The target is a RimJ/RimL family protein N-acetyltransferase from Anaeroplasma, possibly one domain of it, and the binder is a 71-residue minibinder.

Target: MLETKRLIIRRLKKEDTPYVLAILNTDYANQYNITGPINEAIVWKMVEYSLSFVILLKDTNEMIGIVGVEKDYLRYNMKSVSLTYVLNQKYEGNGYMYEALKEIIYDIFTRLERKLISLRIANLNERSINLAKRLGFHYDGMIKMGTRKEDGTIYDDLLFTLTKKDFEENIEL

Starting design: GELTEEEIIENALEDPTPDSPMFRKMIRDFGRENGLDPDDVDVHSPEFRQYLAEMAKFFGFDLAKLLAELQ

A model of the two together, with the target as the first chain:
């Protein structure tokens, strides 16, 4: 369990299912997501087959977002991970995802002993691109036509990386 | 049984092998969903291989590597 000034960050639990579905089965959450809507059975498998965290507000205990720490498919034999994240749209503009990801990134580089974090962000997802830059990620390039959604929409994928060294240098305050 | 936190972290960050806790759990879950004892699950059946393909698609592991190691 991780804790910030305003947030509790913990592993996804089976009991979180209705709140997970409410966040992930929105047009907002699926705008750039290739998997589409999910169901209860998938959430239960996420609990046991994935490293998923939920973001809770301390004051209300309300779930406001979800972060996945996943295998990095761009690299072989590297201690690297990829991040996915979704914030409930009504909590935008408060710095919550930035606050949560700083703590999760620290945990990845320390407790999980990873060396690199990779992001793959749709080229039109300006909010996520700006968040990556604010977190200190380095832009590495673009996979042109990298993703085709089930509805046929095609977008380019931007690649970002953050090394443990980069992260440590960026938290010099 | 349930996977430990360390086993879940390992499964999420590495590809499963036939010996891994993730693979053994996939067998148990497939069996339960299809009314089969885990010992009766044929890991070479088309049905189980389709299940693995769906799991690999959603949870992102190297299916071809796993299938090669099952032979």
């Amino acid at each position: 369990m991780l804790e910030t000034k305003r947030l509790i960050i913990r592993r996804l639990k089976k009991e979180d299912t209705p709140y997970v579905l409410a966040i992930l089965n929105t047009d907002y959450a699926n705008q750039y997501n290739i998997t589409g809507p999910i169901n209860e059975a998938i959430v239960w498998k996420m609990v046991e087959y994935s490293l998923s965290f939920v973001i809770l507000l301390k004051d209300t205990n309300e779930m406001i977002g979800i972060v996945g720490v996943e295998k990095d498919y761009l690299r072989y034999n590297m201690k690297s991970v990829s991040l996915t994240y979704v914030l409930n749209q009504k909590y935008e503009g408060n710095g919550y995802m930035y606050e949560a990801l700083k703590e999760i990134i620290y945990d990845i580089f320390t407790r999980l002993e990873r060396k690199l974090i990779s992001l793959r962000i749709a080229n039109l997802n300006e909010r996520s691109i700006n968040l990556a830059k604010r977190l200190g990620f380095h832009y590495d390039g673009m996979i042109k036509m990298g993703t085709r959604k089930e509805d046929g929409t095609i977008y380019d994928d931007l690649l970002f990386t953050l090394t443990k060294k980069d992260f440590e240098e960026n938290i010099e305050l | 049984g349930e996977l430990t936190e360390e086993e879940i972290i390992e499964n999420a960050l590495e590809d499963p092998t036939p010996d891994s806790p993730m693979f053994r759990k996939m067998i148990r879950d497939f069996g339960r969903e299809n009314g089969l004892d885990p010992d009766d699950v044929d890991v070479h059946s088309p049905e189980f291989r389709q299940y693995l393909a769906e799991m690999a698609k959603f949870f992102g592991f190297d299916l071809a590597k796993l299938l090669a190691e099952l032979q």

The binder's first helix lies against target L51, L112 and the stretch from V69 to K71. Its second and third helices gather around a target helix bearing K45, E48 and Y49. Salt bridges join binder E5, D15, K25 and E33 to target R111, K71, E48 and K45, respectively. All structures and binding effects here are computed, not measured.

## Mutant 1: positions 25 and 59

Under K to Y at position 25 and F to L at position 59, the predicted interface becomes far weaker. In helix 2, K25 pairs with target E48; in helix 3, F59 rests against target K45, M46, Y49 and S50. The mutant has no reliable placement, and either the lost charge or the lost ring could be responsible.

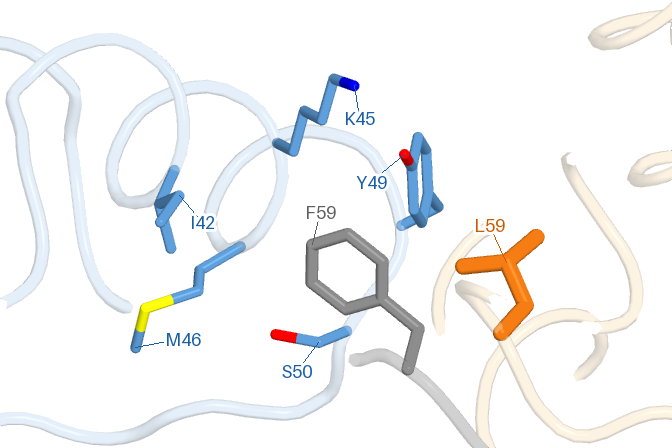
F to L at position 59 near target K45, M46 and Y49, with the old side chain gray, the new one orange and target residues blue. Each close-up shows one of several predicted models, with close polar atoms joined by dashes; only those that persist from model to model count as bonds in the text.

## Mutant 2: position 14

E to S at position 14 leaves predicted binding flat against the running best. Both side chains only graze target K71 from a binder loop, so the glutamate seems to contribute little. The starting design stays.

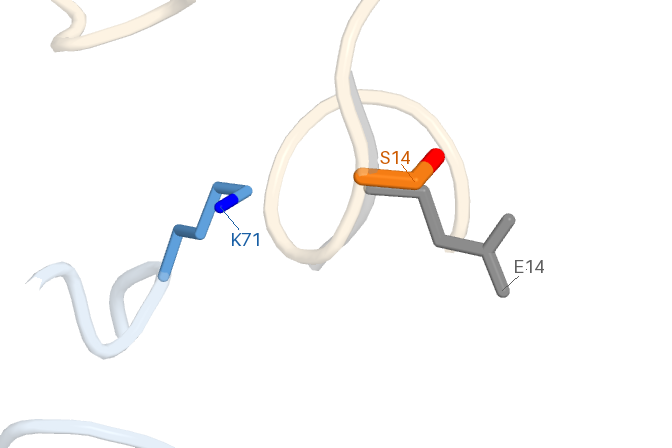
E to S at position 14, beside target K71.

## Mutant 3: position 13

Given L to D at position 13, the mutant is expected to surpass the running best. In helix 1, leucine lies against target V69, E70 and V81; aspartate instead hydrogen-bonds to the backbone of target M78 and K79. Binder L3 and I8 gain contact with target Y49, while I9 and A12 lose some packing. A polar anchor apparently suits this edge of the site, and the mutation carries forward.

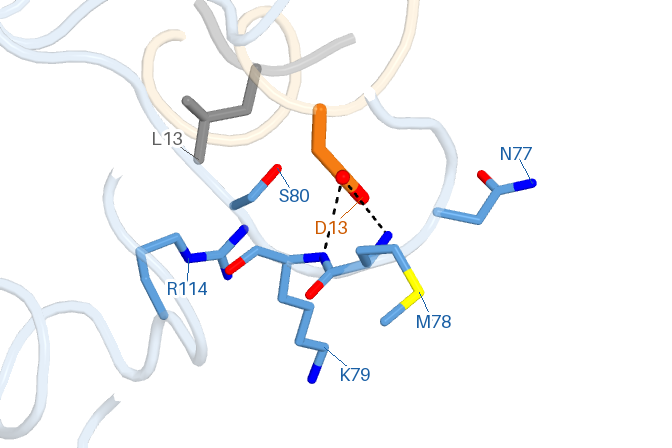
L to D at position 13 near target M78, K79 and R114, with the old binder overlaid on the new pose.

## Mutant 4: positions 5 and 55

The predicted call for E to L at position 5 and M to A at position 55 is a large loss. In helix 1, E5 bridges target R11 and R111; in helix 3, M55 covers target K45 and Y49. Charge and bulk disappear together, and no trustworthy complex emerges.

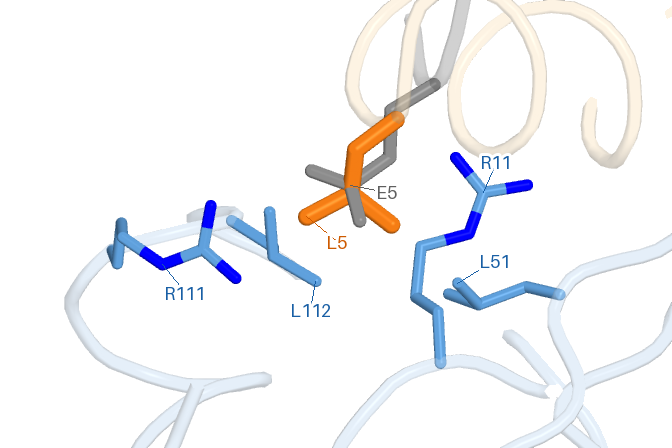
E to L at position 5, among target R11, L51, R111 and L112.

## Mutant 5: position 26

The binder with M to T at position 26 is a predicted hit comparable to the running best. This helix 2 residue trades packing against target Y49 for a backbone hydrogen bond to it, and binder D29 gains a salt bridge with target K45. The changes may offset each other; methionine stays.

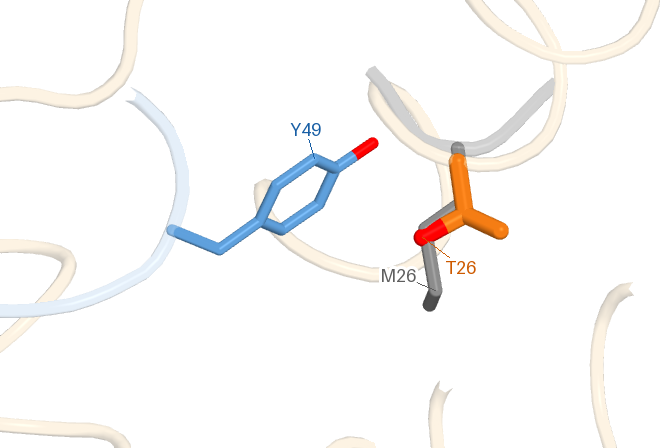
M to T at position 26, beside target Y49.

## Mutant 6: position 25

Under K to R at position 25, the modelled interface becomes far weaker. Lysine lies along target E48 and Y49 and pairs with the glutamate. Arginine keeps the charge, yet the pose becomes uncertain. Its broader tip may fit poorly, though the contacts do not show why.

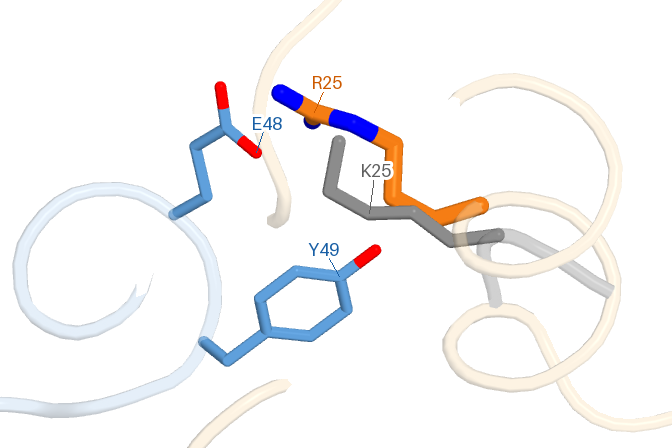
K to R at position 25, beside target E48 and Y49.

## Mutant 7: positions 3 and 51

L to A at position 3 and Y to W at position 51 send predicted binding sharply down. Binder L3, in the opening loop, touches target Y49, and Y51, in helix 3, hydrogen-bonds to target K45. Alanine has less reach and tryptophan lacks the hydroxyl. The mutant cannot be placed confidently, and the two effects cannot be separated.

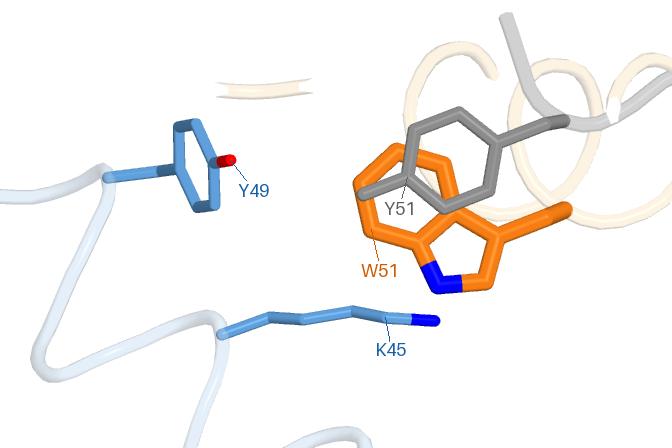
Y to W at position 51, near target K45 and Y49.

## Mutant 8: position 29

Given D to K at position 29, the mutant is expected to fall far short of the running best. In helix 2, D29 sits near the similarly charged target E48, but also hydrogen-bonds to target Y49. Lysine yields no dependable pose. That bond may outweigh the repulsion, or lysine may be repelled by target K45.

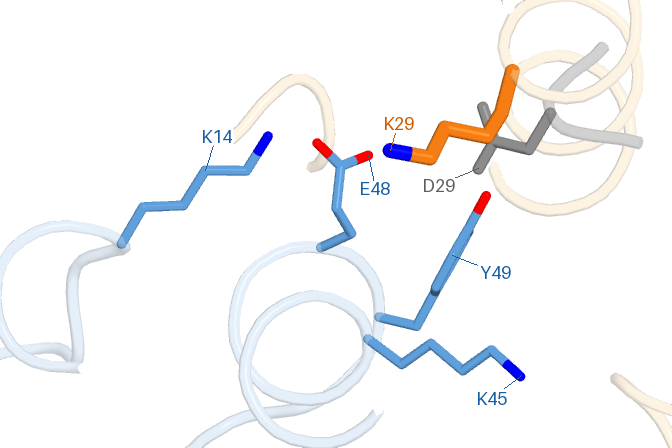
D to K at position 29, near target K45, E48 and Y49.

## Mutant 9: positions 12 and 22

The predicted call for A to I at position 12 and M to Y at position 22 is a gain. Where alanine only skims the target from helix 1, isoleucine rests against target E70 and K71 and makes a backbone hydrogen bond to K71. In helix 2, tyrosine preserves methionine's packing against target Y49 and adds a hydrogen bond to its backbone. Binder K57 and F58 also reach target E150 and T35, respectively, while D13 loses its bond to target K79. Either mutation could drive the gain, and both carry forward.

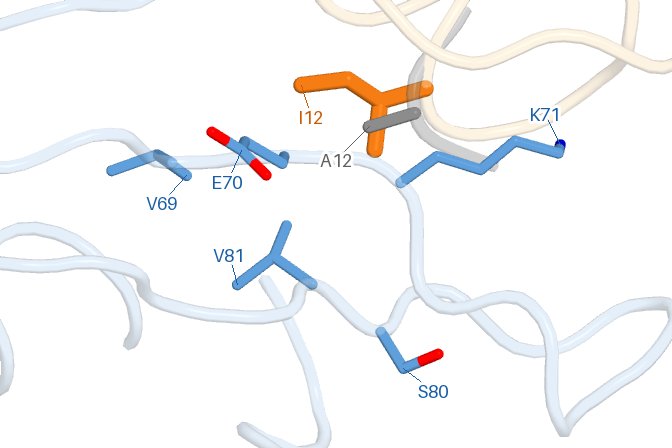
A to I at position 12, near target V69, E70 and K71.

## Mutant 10: positions 15 and 64

The binder with D to P at position 15 and A to P at position 64 is a weaker predicted hit than the running best. Proline removes the salt bridge from loop residue D15 to target K71. Position 64 makes no lasting target contact in either form, but proline could disturb helix 4.

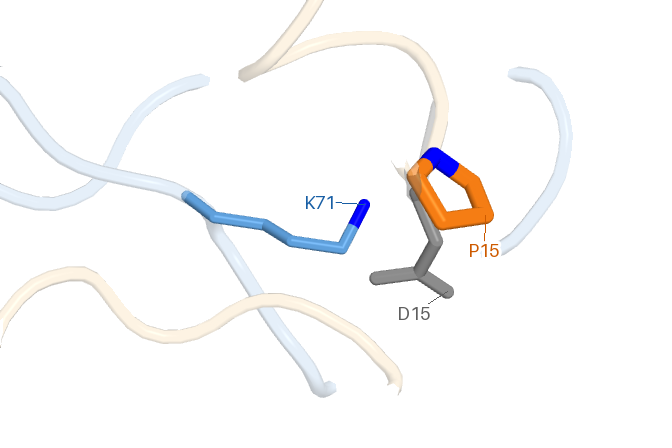
D to P at position 15, beside target K71.

## Mutant 11: positions 13 and 33

Under D to Q at position 13 and E to Y at position 33, the predicted interface becomes much weaker. Binder D13 by now pairs with target R114, and E33, in helix 2, with target K45. Glutamine hydrogen-bonds to target R114 and the S80 backbone, while tyrosine merely brushes target E48. These neutral contacts seem a poor exchange for two salt bridges.

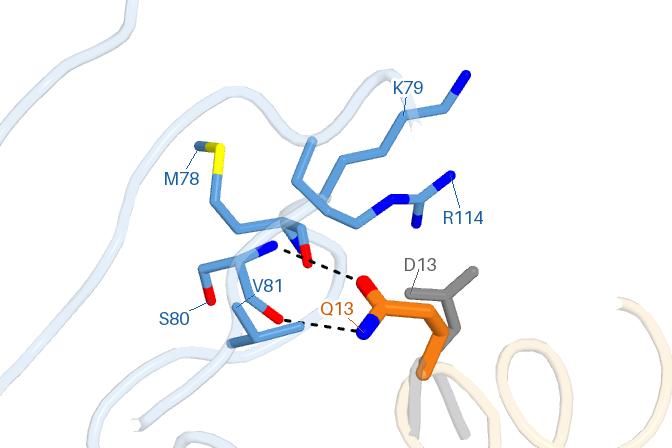
D to Q at position 13, near target K79, S80 and R114.

## Mutant 12: position 5

E to K at position 5 takes predicted binding far below the running best. The salt bridges to target R11 and R111 vanish, and lysine, though touching target L112, brings a positive charge near R111. This lone mutation suggests that the arginine pair favors an acid.

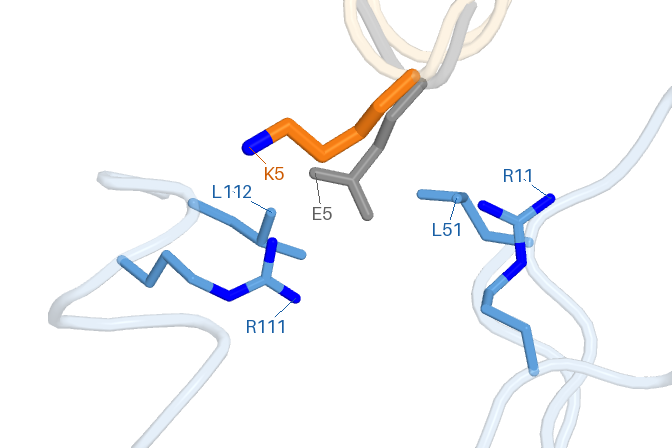
E to K at position 5, near target R11, R111 and L112.

## Mutant 13: position 57

Given K to N at position 57, the mutant is expected to roughly equal the running best. Asparagine gives up this helix 3 lysine's contact with target T35 and salt bridge with target E150. Those contacts appear dispensable, but the mutation is not kept.

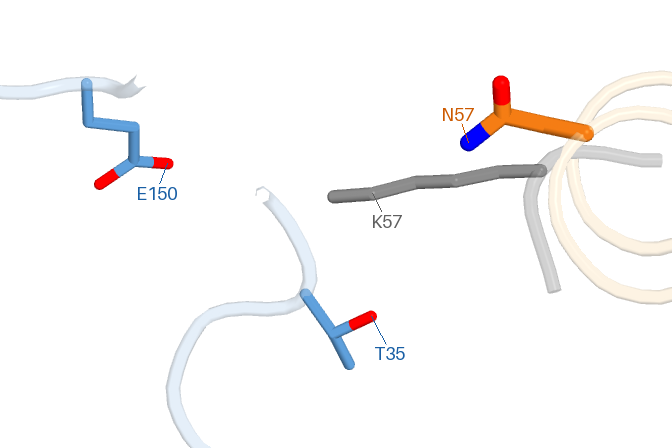
K to N at position 57, near target T35 and E150.

## Mutant 14: positions 5 and 14

The predicted call for E to F at position 5 and E to D at position 14 is a loss. Phenylalanine lies against target L51, R111 and L112 but cannot form either arginine salt bridge. Position 14 still only grazes target K71, making position 5 the likelier cause.

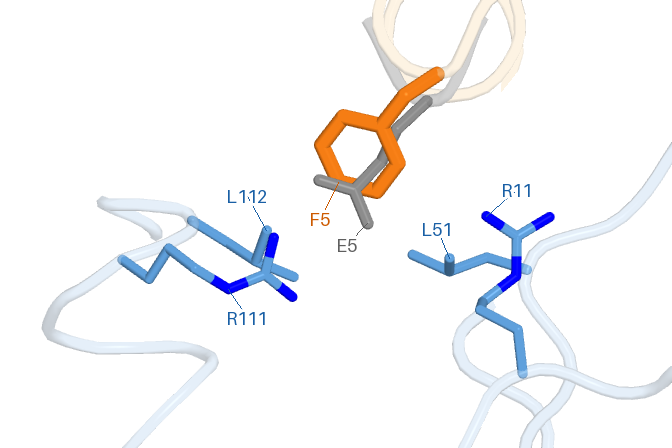
E to F at position 5, among target R11, L51, R111 and L112.

## Mutant 15: positions 14 and 55

The binder with E to L at position 14 and M to Q at position 55 is a far weaker predicted hit. Position 14 remains marginal. Polar glutamine loses methionine's packing against target K45 and Y49, and binder E33 loses its bridge to K45. Position 55 is the stronger suspect, although it is not tested alone.

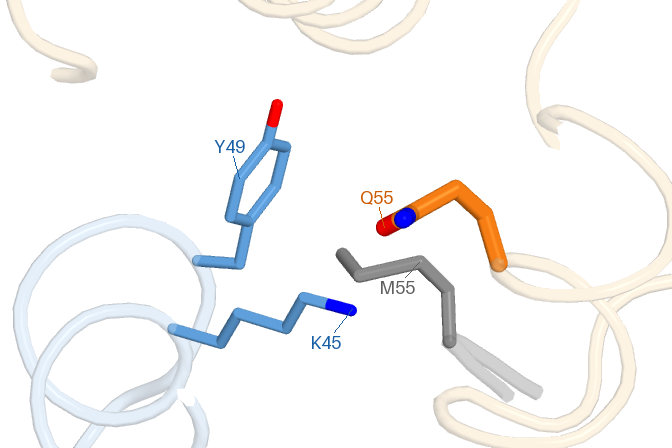
M to Q at position 55, beside target K45 and Y49.

## Mutant 16: positions 9 and 14

Under I to L at position 9 and E to G at position 14, the predicted interface becomes stronger. In helix 1, leucine settles against target L51 and R114, which isoleucine only skims. Binder G14 and N11 gain backbone hydrogen bonds to target K71, perhaps because glycine lets the loop bend closer. The bridge from binder K57 to target E150 disappears. Credit cannot be divided, and both mutations are kept.

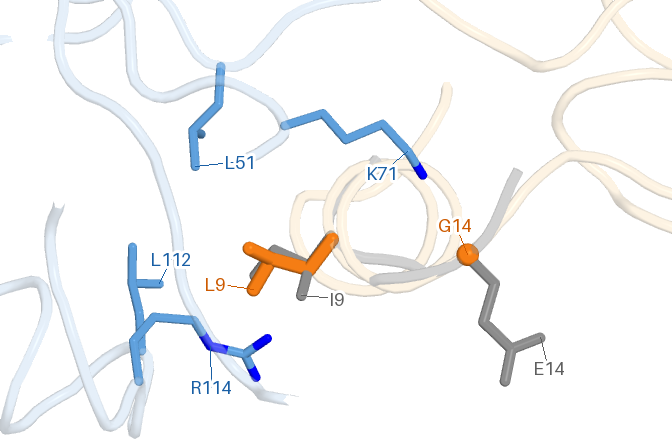
I to L at position 9 and E to G at position 14, near target L51, K71 and R114.

## The final design

Mutant 16 is the overall best, with a confidently modelled interface and far better predicted binding than the start. It carries the new residues L9, I12, D13, G14 and Y22.

Final design: GELTEEEILENIDGDPTPDSPYFRKMIRDFGRENGLDPDDVDVHSPEFRQYLAEMAKFFGFDLAKLLAELQ

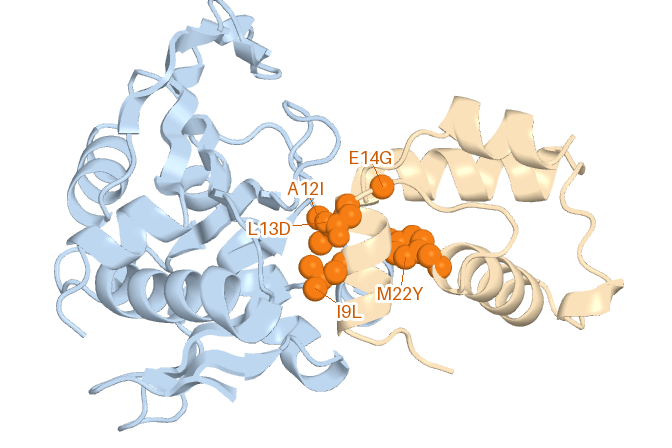
The final complex, with the target pale blue, the binder pale orange and side chains that differ from the start as orange spheres.

## What this target favors

The predictions favor acids facing the target's basic residues: binder E5 for R11 and R111, D13 for R114, D15 for K71 and E33 for K45. Positions 5 and 13 have the clearest support, since the others change only in pairs.

Around target Y49, they favor nonpolar or aromatic packing from binder L3, I8, Y22, M55 and F59, with aspartate at position 29 and lysine at position 25, which also pairs with target E48. Binder Y51 offers a hydroxyl to target K45. L9, I12 and G14 fit the region around target L51 and K71, though each arrives alongside another mutation. Positions 26 and 57 tolerate the substitutions tried.

The predictions argue against removing the acid at position 5, placing lysine at 29, or using even arginine at 25. Paired mutations also caution against a small or polar residue at 55 and prolines at 15 and 64.